The target is a Sel1 repeat family protein from Hymenobacter.

Target sequence: MKIWIYYIVEAEKIEIYNRYLSLIRSAAYSGNHRAQFELALHYEEFNFFGLNMNYNRRKAMYWYKKACEGNIADACNNLATCYNSEEKKEEAMAFYKKAINLGSILAKKNLRGLL

Starting minibinder sequence: RRSPEDDDIGIDFDSLSEEEIAAVDERHNLAELAAGLLSPEDLAIAADPDAFDAFMASIYGPDGWAIRSGLSSAAERRQ

Structure prediction before any mutation:
């Protein structure tokens, strides 16, 4: 295994990831709520292709909120979890309840944990 | 090329309003479009929800994308 092959592979992974993120961002700004949720996940996830280059909880919460407005149940659940981590229990409960109404099984468990 | 988010270094996002956060991210989107980072084919995918779902399914697999995107909420409800 050659060290310069390793560097080339890592650079290509970063470039591919940046292109996918840019495409997802464009779709999110066009109003695609599933893209908005995907974008929020990238701001909260440790990795896409094993890279955690984009962590930003404030940006994640913004995009979860946009996706939740589009009735993406898991986005409402994840937004509620963000509010709970900030000790904003009333907001967390409201968004967990919205997620439950939209069909989120996970939000049922999370709301019970809050109570 | 580095991530567009590398330009966010030094910004205290905890002090920003939602509108200010949106403005930062919109600048990234506009700069990426102006730089031609997305091909015309990429832009067409981004603008069409069905093409976008097919594109994401090519990355995550159709079941993986359904779960990740919240389409699996109906399948999860069946449990």
């Amino acid at each position: 295994m050659k060290i310069w092959i390793y560097y080339i592979v890592e650079a290509e992974k970063i470039e591919i990831y940046n292109r996918y993120l840019s495409l997802i961002r464009s779709a999110a700004y066009s109003g695609n709520h599933r893209a908005q949720f995907e974008l929020a996940l990238h701001y909260e996830e440790f990795n896409f292709f094993g890279l955690n280059m984009n962590y930003n909880r404030r940006k994640a919460m913004y995009w979860y909120k946009k996706a939740c407005e589009g009735n993406i149940a898991d986005a409402c659940n994840n937004l509620a979890t963000c509010y709970n981590s900030e000790e904003k229990k009333e907001e967390a409960m409201a968004f967990y309840k919205k997620a439950i109404n939209l069909g989120s099984i996970l939000a049922k468990k999370n709301l019970r944990g809050l109570l | 090329r580095r991530s567009p988010e590398d330009d966010d270094i030094g910004i205290d996002f905890d002090s920003l309003s939602e509108e200010e956060i949106a403005a930062v991210d919109e600048r990234h989107n506009l700069a990426e479009l102006a730089a031609g980072l997305l091909s015309p084919e990429d832009l067409a995918i981004a603008a069409d929800p069905d093409a976008f779902d097919a594109f994401m399914a090519s990355i995550y697999g159709p079941d993986g994308w359904a779960i990740r995107s919240g389409l699996s909420s109906a399948a999860e409800r069946r449990q």

Every structure here is a computed model, so each effect on binding is a prediction rather than a measurement.

The first candidate makes the substitution F52Y in helix 4 of the binder, where Phe52 nestles against the target's Leu23, Ile24, Ala27 and Ala35. Predicted binding is essentially unchanged, and the starting design remains the template, the sequence on which new substitutions are made. Tyrosine covers the same nonpolar patch, which suggests that the ring does the work and the hydroxyl adds little.

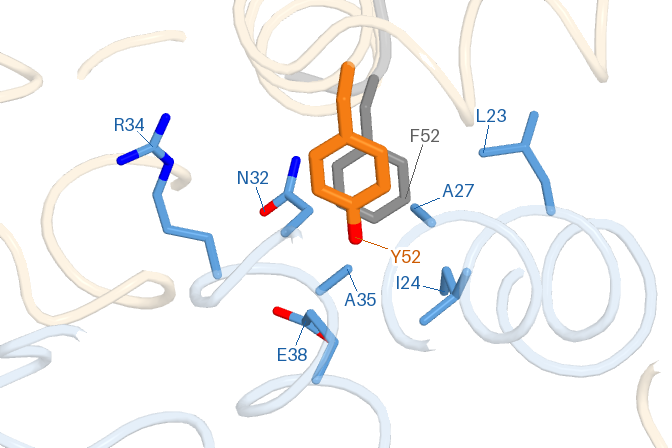
F52Y, with the old side chain in gray, the new one in orange and target residues, including Leu23, Ile24, Ala27 and Ala35, in blue. These views use one predicted model apiece and draw its polar contacts as dashes; the text goes by what most predictions agree on, which may be fewer bonds.

Next comes R68Q in helix 5. The binder's Arg68 lies along the target's Glu38 and Leu41 and forms salt bridges with Glu38 and Glu45. Predicted affinity falls, and the substitution is dropped. Glutamine keeps only a hydrogen bond to Glu38, and the binder's Trp65 also loses touch with that residue. A shorter, neutral side chain is probably a poorer partner for this acidic patch.

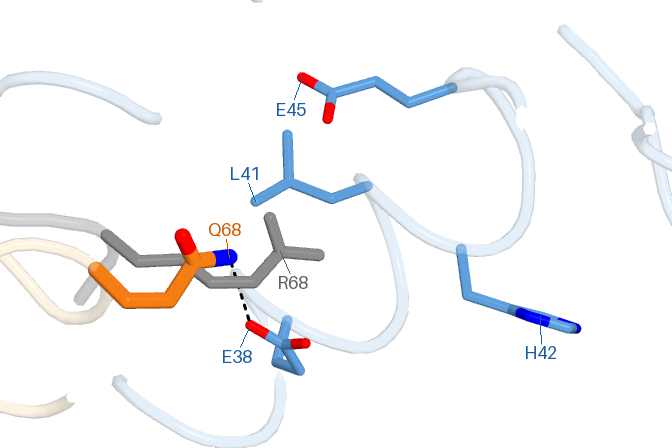
R68Q with the target's Glu38, Leu41, His42 and Glu45.

S3R alters a loop residue near the binder's N-terminus that only grazes the target's Met53. Predicted affinity holds steady, so the template keeps its serine. Arginine does reach a hydrogen bond with the target's Asn54, but an exposed bond on a potentially mobile tail may be worth little.

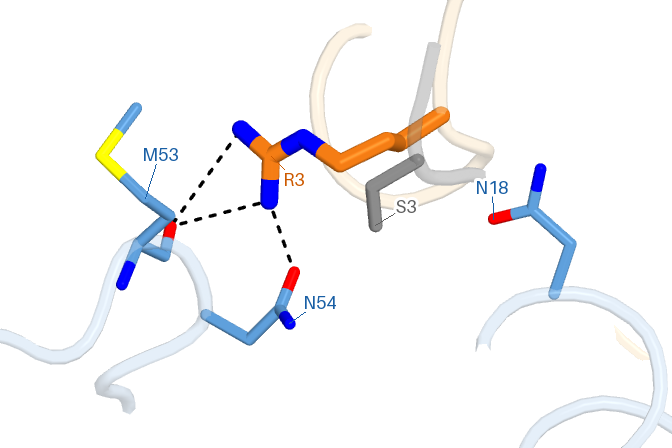
S3R with the target's Asn18, Met53 and Asn54.

In helix 2, N29E replaces an asparagine resting on the target's Arg25 and Tyr29. The substitution is predicted to leave binding about where it was and is not kept. Glutamate leans on the same residues without forming a salt bridge to Arg25, so its charge appears to go unused.

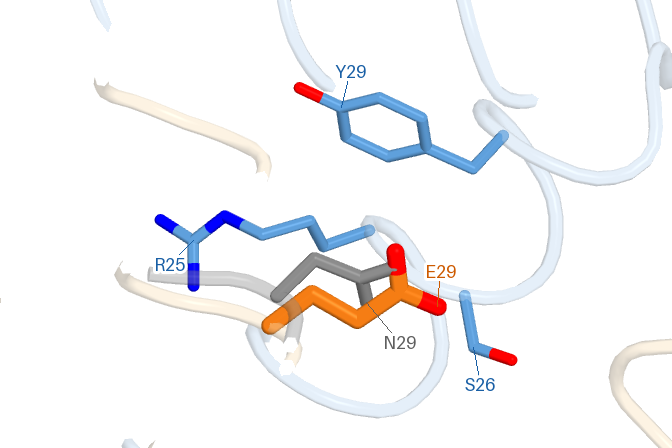
N29E with the target's Arg25, Ser26 and Tyr29.

R77K sits in helix 6, where the binder's Arg77 hydrogen-bonds to the backbone of the target's Leu102 and touches Gly103. Predicted binding is about the same, and the template stands. Lysine finds no lasting partner on the target, suggesting that the arginine's contacts are dispensable.

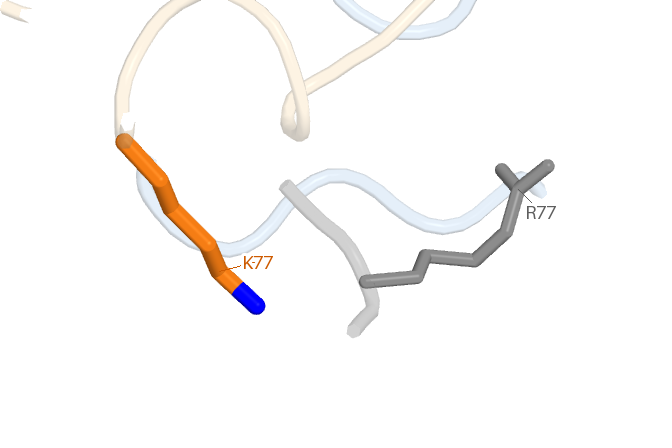
R77K, with the old binder laid onto the new pose and no target residue near enough to draw.

One position earlier, E76K reverses the charge of a glutamate lying against the target's Ile105. There is no real change in predicted affinity, and Glu76 stays. The lysine makes no consistent contact, another sign that this end of the binder contributes little.

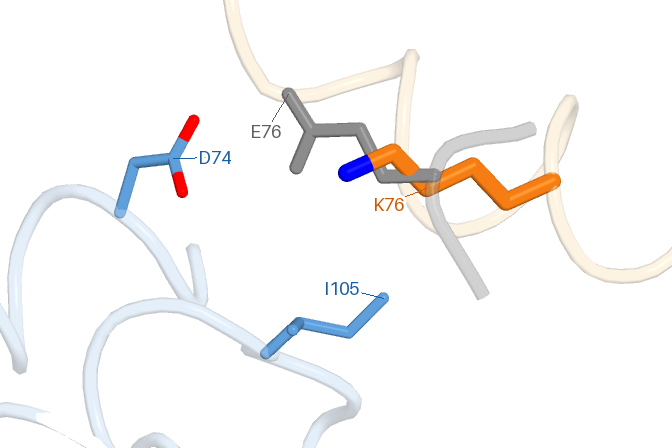
E76K with the target's Asp74 and Ile105.

The next candidate combines D8E in helix 1 with D42E in helix 3. The binder's Asp8 forms a salt bridge with the target's Lys59, while Asp42 pairs with Arg19 and touches Leu23. Together they are predicted to boost binding, and this candidate becomes the template. The glutamates keep the same partners, so the contacts alone do not explain the gain. Their extra methylene may ease the salt-bridge geometry, and glutamate generally suits a helix better than aspartate, but neither substitution can be credited separately.

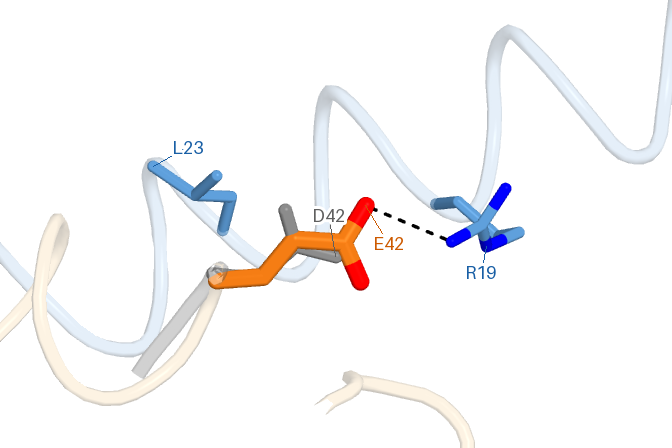
D42E with the target's Arg19 and Leu23.

F55Y adds a hydroxyl to a helix 4 ring that sits against the target's Tyr20 and Leu23. Predicted binding is unchanged, and the template retains Phe55. Tyrosine keeps the same neighbors, so here too either aromatic ring seems to serve.

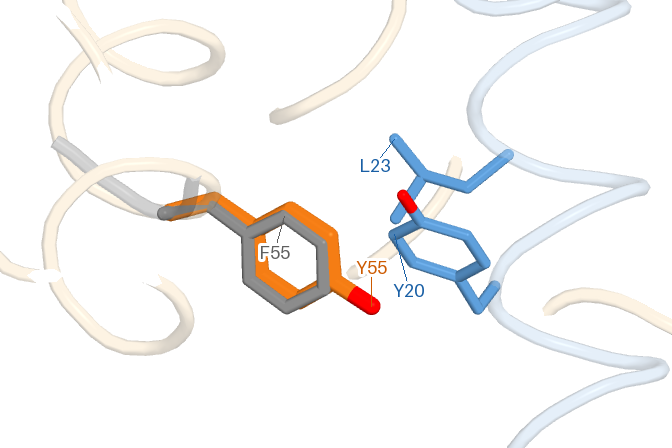
F55Y with the target's Tyr20 and Leu23.

E32R in helix 2 arrives with Y60M in helix 4. The binder's Glu32 rests on and hydrogen-bonds to the target's Ser22 and forms a salt bridge with Arg25, while Tyr60 hydrogen-bonds to Glu38. The pair is predicted to diminish binding and is set aside. Arginine still bonds to Ser22 but cannot pair with the positively charged Arg25, and methionine, lacking a hydroxyl, merely brushes Tyr20 and Glu38. Either loss could account for the decline.

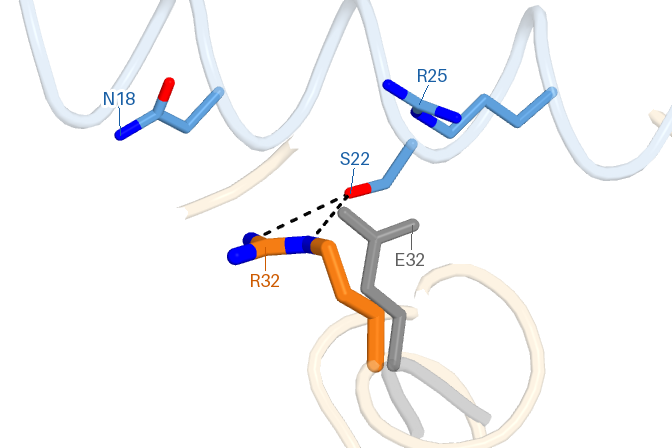
E32R with the target's Asn18, Ser22 and Arg25.

N29Y returns to the binder's Asn29, which lies against the target's Arg25 and Tyr29. Predicted affinity rises, and the substitution joins D8E and D42E in the template. The new tyrosine keeps those neighbors and extends to Ser26, while the binder's Asp25 settles against the target's Trp63. A broad ring probably covers this stretch of target helix more fully than asparagine or glutamate can.

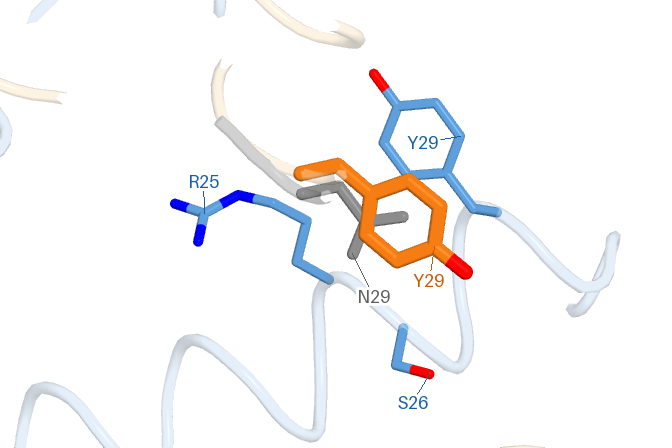
N29Y with the target's Arg25, Ser26 and Tyr29.

D53Y and R77W are made together. In helix 4, the binder's Asp53 forms a salt bridge with the target's Arg34, and in helix 6, Arg77 touches Gly103. Predicted binding is reduced, so neither is kept. Neither ring holds a contact with the target, and the binder's Tyr60 loses a hydrogen bond to Tyr20. Since lysine was tolerated at 77, the missing Asp53 salt bridge is the likelier cause, though a cost from tryptophan cannot be excluded.

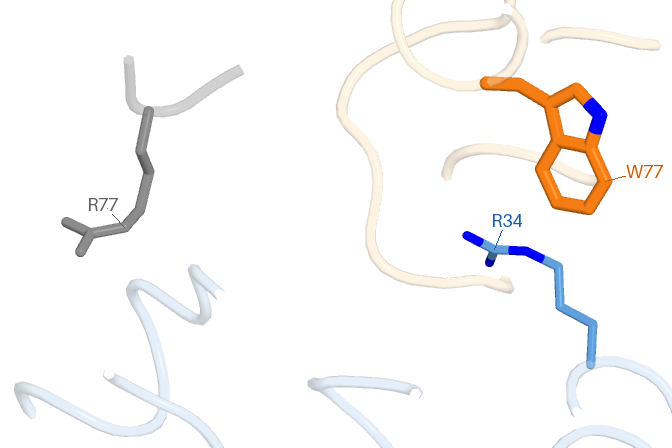
R77W near the target's Arg34, with the old binder laid onto the new pose.

M56K changes a helix 4 methionine that fits against the target's Tyr20, Ile24 and Glu38. This substitution is predicted to diminish binding and is discarded. Lysine gains a salt bridge with Glu38 but gives up Tyr20 and Ile24, and the binder shifts its pose. Its Trp65 comes away from the target's Arg34 and Glu38, and its Tyr60 no longer bonds to Tyr20. The new charge pair apparently cannot repay the lost hydrophobic packing.

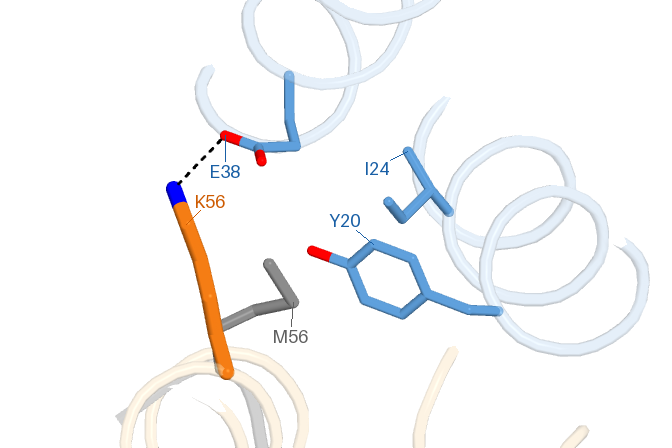
M56K with the target's Tyr20, Ile24 and Glu38.

Another candidate pairs D25Y with L38T. In helix 2, the binder's Asp25 hydrogen-bonds to the target's Tyr29, Tyr43 and Trp63 and forms a salt bridge with Lys59, while Leu38, in a loop, lies on Ser22 and Leu23. Predicted affinity falls sharply, and the template stands. Tyrosine rests among the target's Tyr29, Tyr62 and Trp63 but reproduces none of the aspartate's polar bonds. Threonine hydrogen-bonds to Ser22 and Ser26 but leaves Leu23. Dismantling the network around the carboxylate is probably costly, although the lost leucine may matter as well.

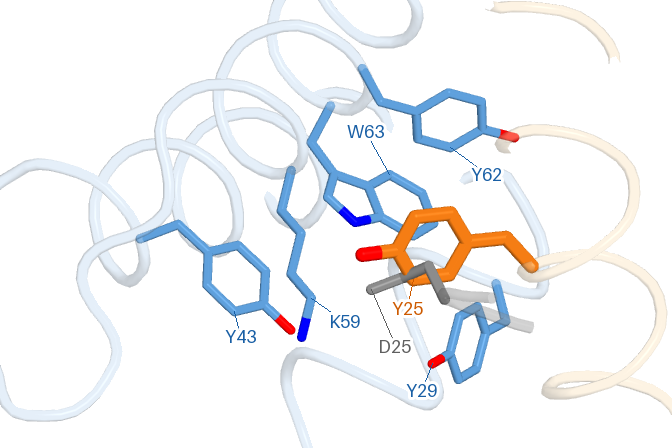
D25Y with the target's Tyr29, Tyr43, Lys59, Tyr62 and Trp63.

L38I and M56I place isoleucine at two binder positions. Leu38 covers the target's Ser22 and Leu23, and Met56 meets Tyr20, Ile24 and Glu38. Predicted binding is greatly reduced, and both are dropped. Each isoleucine only skims the target, the pose moves, and the binder's Glu32 loses its hold on Ser22. Hydrophobicity alone seems insufficient: isoleucine branches close to the backbone, which may spoil the fit at either site.

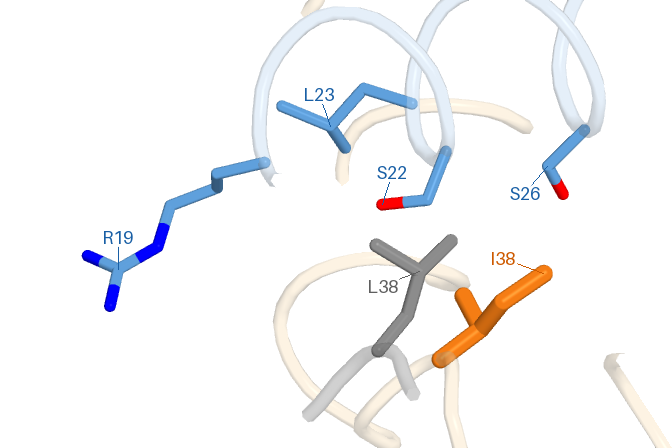
L38I with the target's Arg19, Ser22, Leu23 and Ser26.

I21R and E32L both lie in helix 2. The binder's Ile21 rests against the target's Arg58 and Lys59, and Glu32 bonds to Ser22 and Arg25. The combination is predicted to diminish binding severely and is not adopted. The new arginine puts a positive charge close to the target's Arg58, while leucine touches Ser22 with neither the hydrogen bond nor the salt bridge. Repulsion and lost pairing may both contribute on this basic surface.

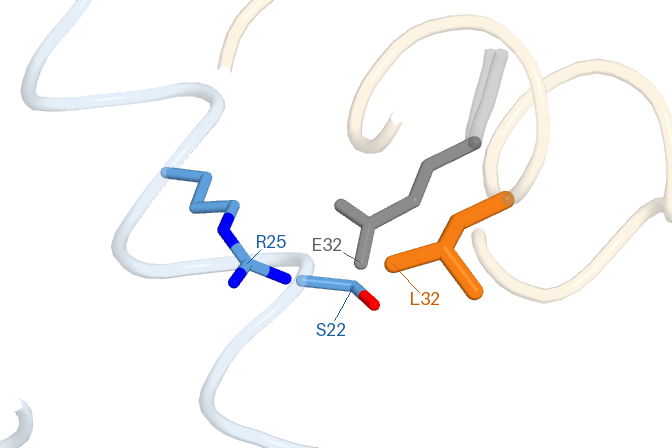
E32L with the target's Ser22 and Arg25.

L38M is tested alongside A46L. The binder's Leu38 contacts the target's Ser22 and Leu23, while Ala46 in helix 3 tucks against Leu23, Ser26 and Ala27. Predicted affinity falls steeply, leaving the template as it was. Methionine keeps its predecessor's contacts and adds Ser26, whereas the leucine at 46 loses Ser26. The binder's Leu37 also parts from the target's Arg19 and Ser22, and its Phe52 from Leu23. Extra bulk at 46 may wedge the surfaces apart, but the methionine could share the blame.

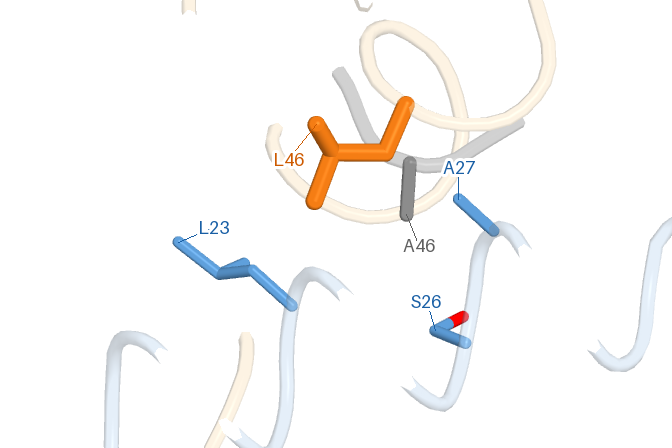
A46L with the target's Leu23, Ser26 and Ala27.

A22R in helix 2 comes with a repeat of R77K. The binder's Ala22 touches the target's Tyr62, and Arg77 touches Gly103. Predicted binding is effectively unchanged, and neither is carried forward. The new arginine lies against the target's Tyr29 and Tyr62 and hydrogen-bonds to the latter, while lysine again has no stable contact. Position 22 seems to have room for a long side chain, though more contacts need not mean higher predicted affinity.

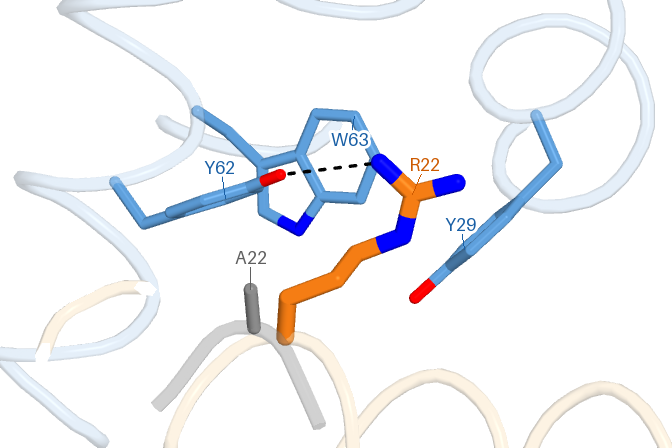
A22R with the target's Tyr29, Tyr62 and Trp63.

Y29M and E42L revisit earlier substitutions. The binder's Tyr29 spans the target's Arg25, Ser26 and Tyr29, while Glu42 pairs with Arg19 and touches Leu23. Predicted affinity falls, so the template keeps both residues. Methionine misses Ser26, and leucine forfeits the salt bridge while scarcely reaching Leu23. The binder's Asp25 also loses its hydrogen bond to the target's Tyr29. Reduced coverage, lost charge pairing or both could be responsible.

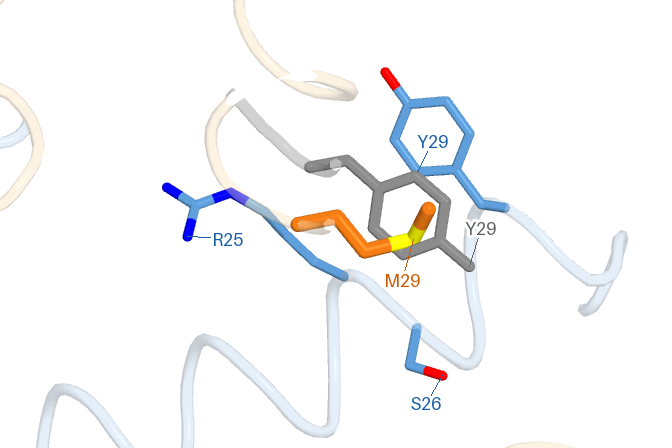
Y29M with the target's Arg25, Ser26 and Tyr29.

A22G and Y29W change the binder's Ala22, which touches the target's Tyr62, and its Tyr29, which lies over the target's Arg25, Ser26 and Tyr29. Predicted affinity stays about level, and the template is retained. Glycine gives up Tyr62 but makes a backbone hydrogen bond to the target's Tyr29. Tryptophan covers the same residues as tyrosine and hydrogen-bonds to Ser26. This fits a preference for a large ring at 29, although the two substitutions could be offsetting each other.

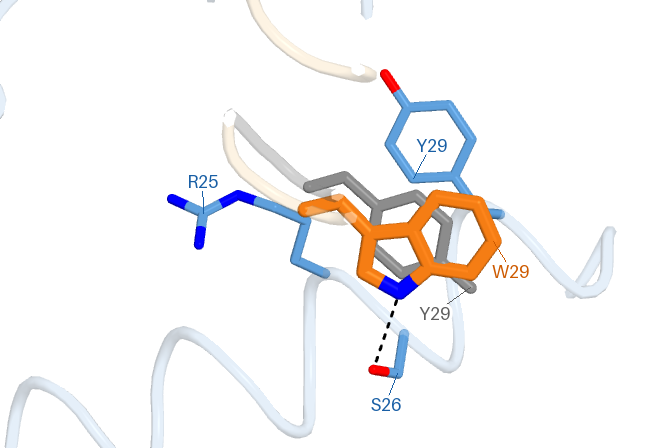
Y29W with the target's Arg25, Ser26 and Tyr29.

The best design overall carries D8E, N29Y and D42E. Its predicted binding is greatly improved over the start, and its interface is modeled with confidence.

Final sequence: RRSPEDDEIGIDFDSLSEEEIAAVDERHYLAELAAGLLSPEELAIAADPDAFDAFMASIYGPDGWAIRSGLSSAAERRQ

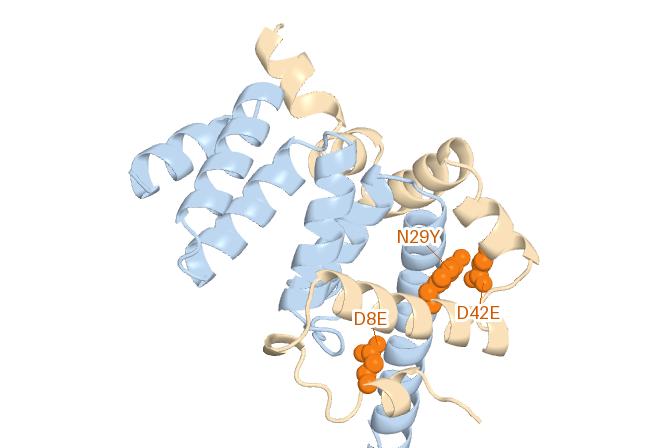
The final complex, with the target in pale blue, the binder in pale orange and the side chains that differ from the start as orange spheres.

The predictions favor a binder that covers the target's Tyr20, Leu23, Ile24 and Ala27 with well-fitted nonpolar side chains. That means phenylalanine or tyrosine at binder positions 52 and 55, methionine at 56 and, on the evidence of paired substitutions, leucine at 38 and a small alanine at 46. At 29, they favor an aromatic ring lying across the target's Arg25, Ser26 and Tyr29.

Around that packing, the models favor complementary charges. The binder's Glu8 and Asp25 meet the target's Lys59, with Asp25 also accepting hydrogen bonds from nearby aromatic side chains. Glu32 meets Arg25, Glu42 meets Arg19 and Asp53 meets Arg34. Support for these acids comes from paired substitutions, whereas a single substitution supports the binder's Arg68 opposite the target's Glu38. Binder positions 3, 22, 76 and 77 appear more forgiving.

The predictions argue against trading these salt bridges for nonpolar side chains, bringing positive charge close to the target's Arg25 or Arg58, or putting lysine at 56. They also suggest caution with added bulk at 46 and with side chains that branch near the backbone at 38 or 56.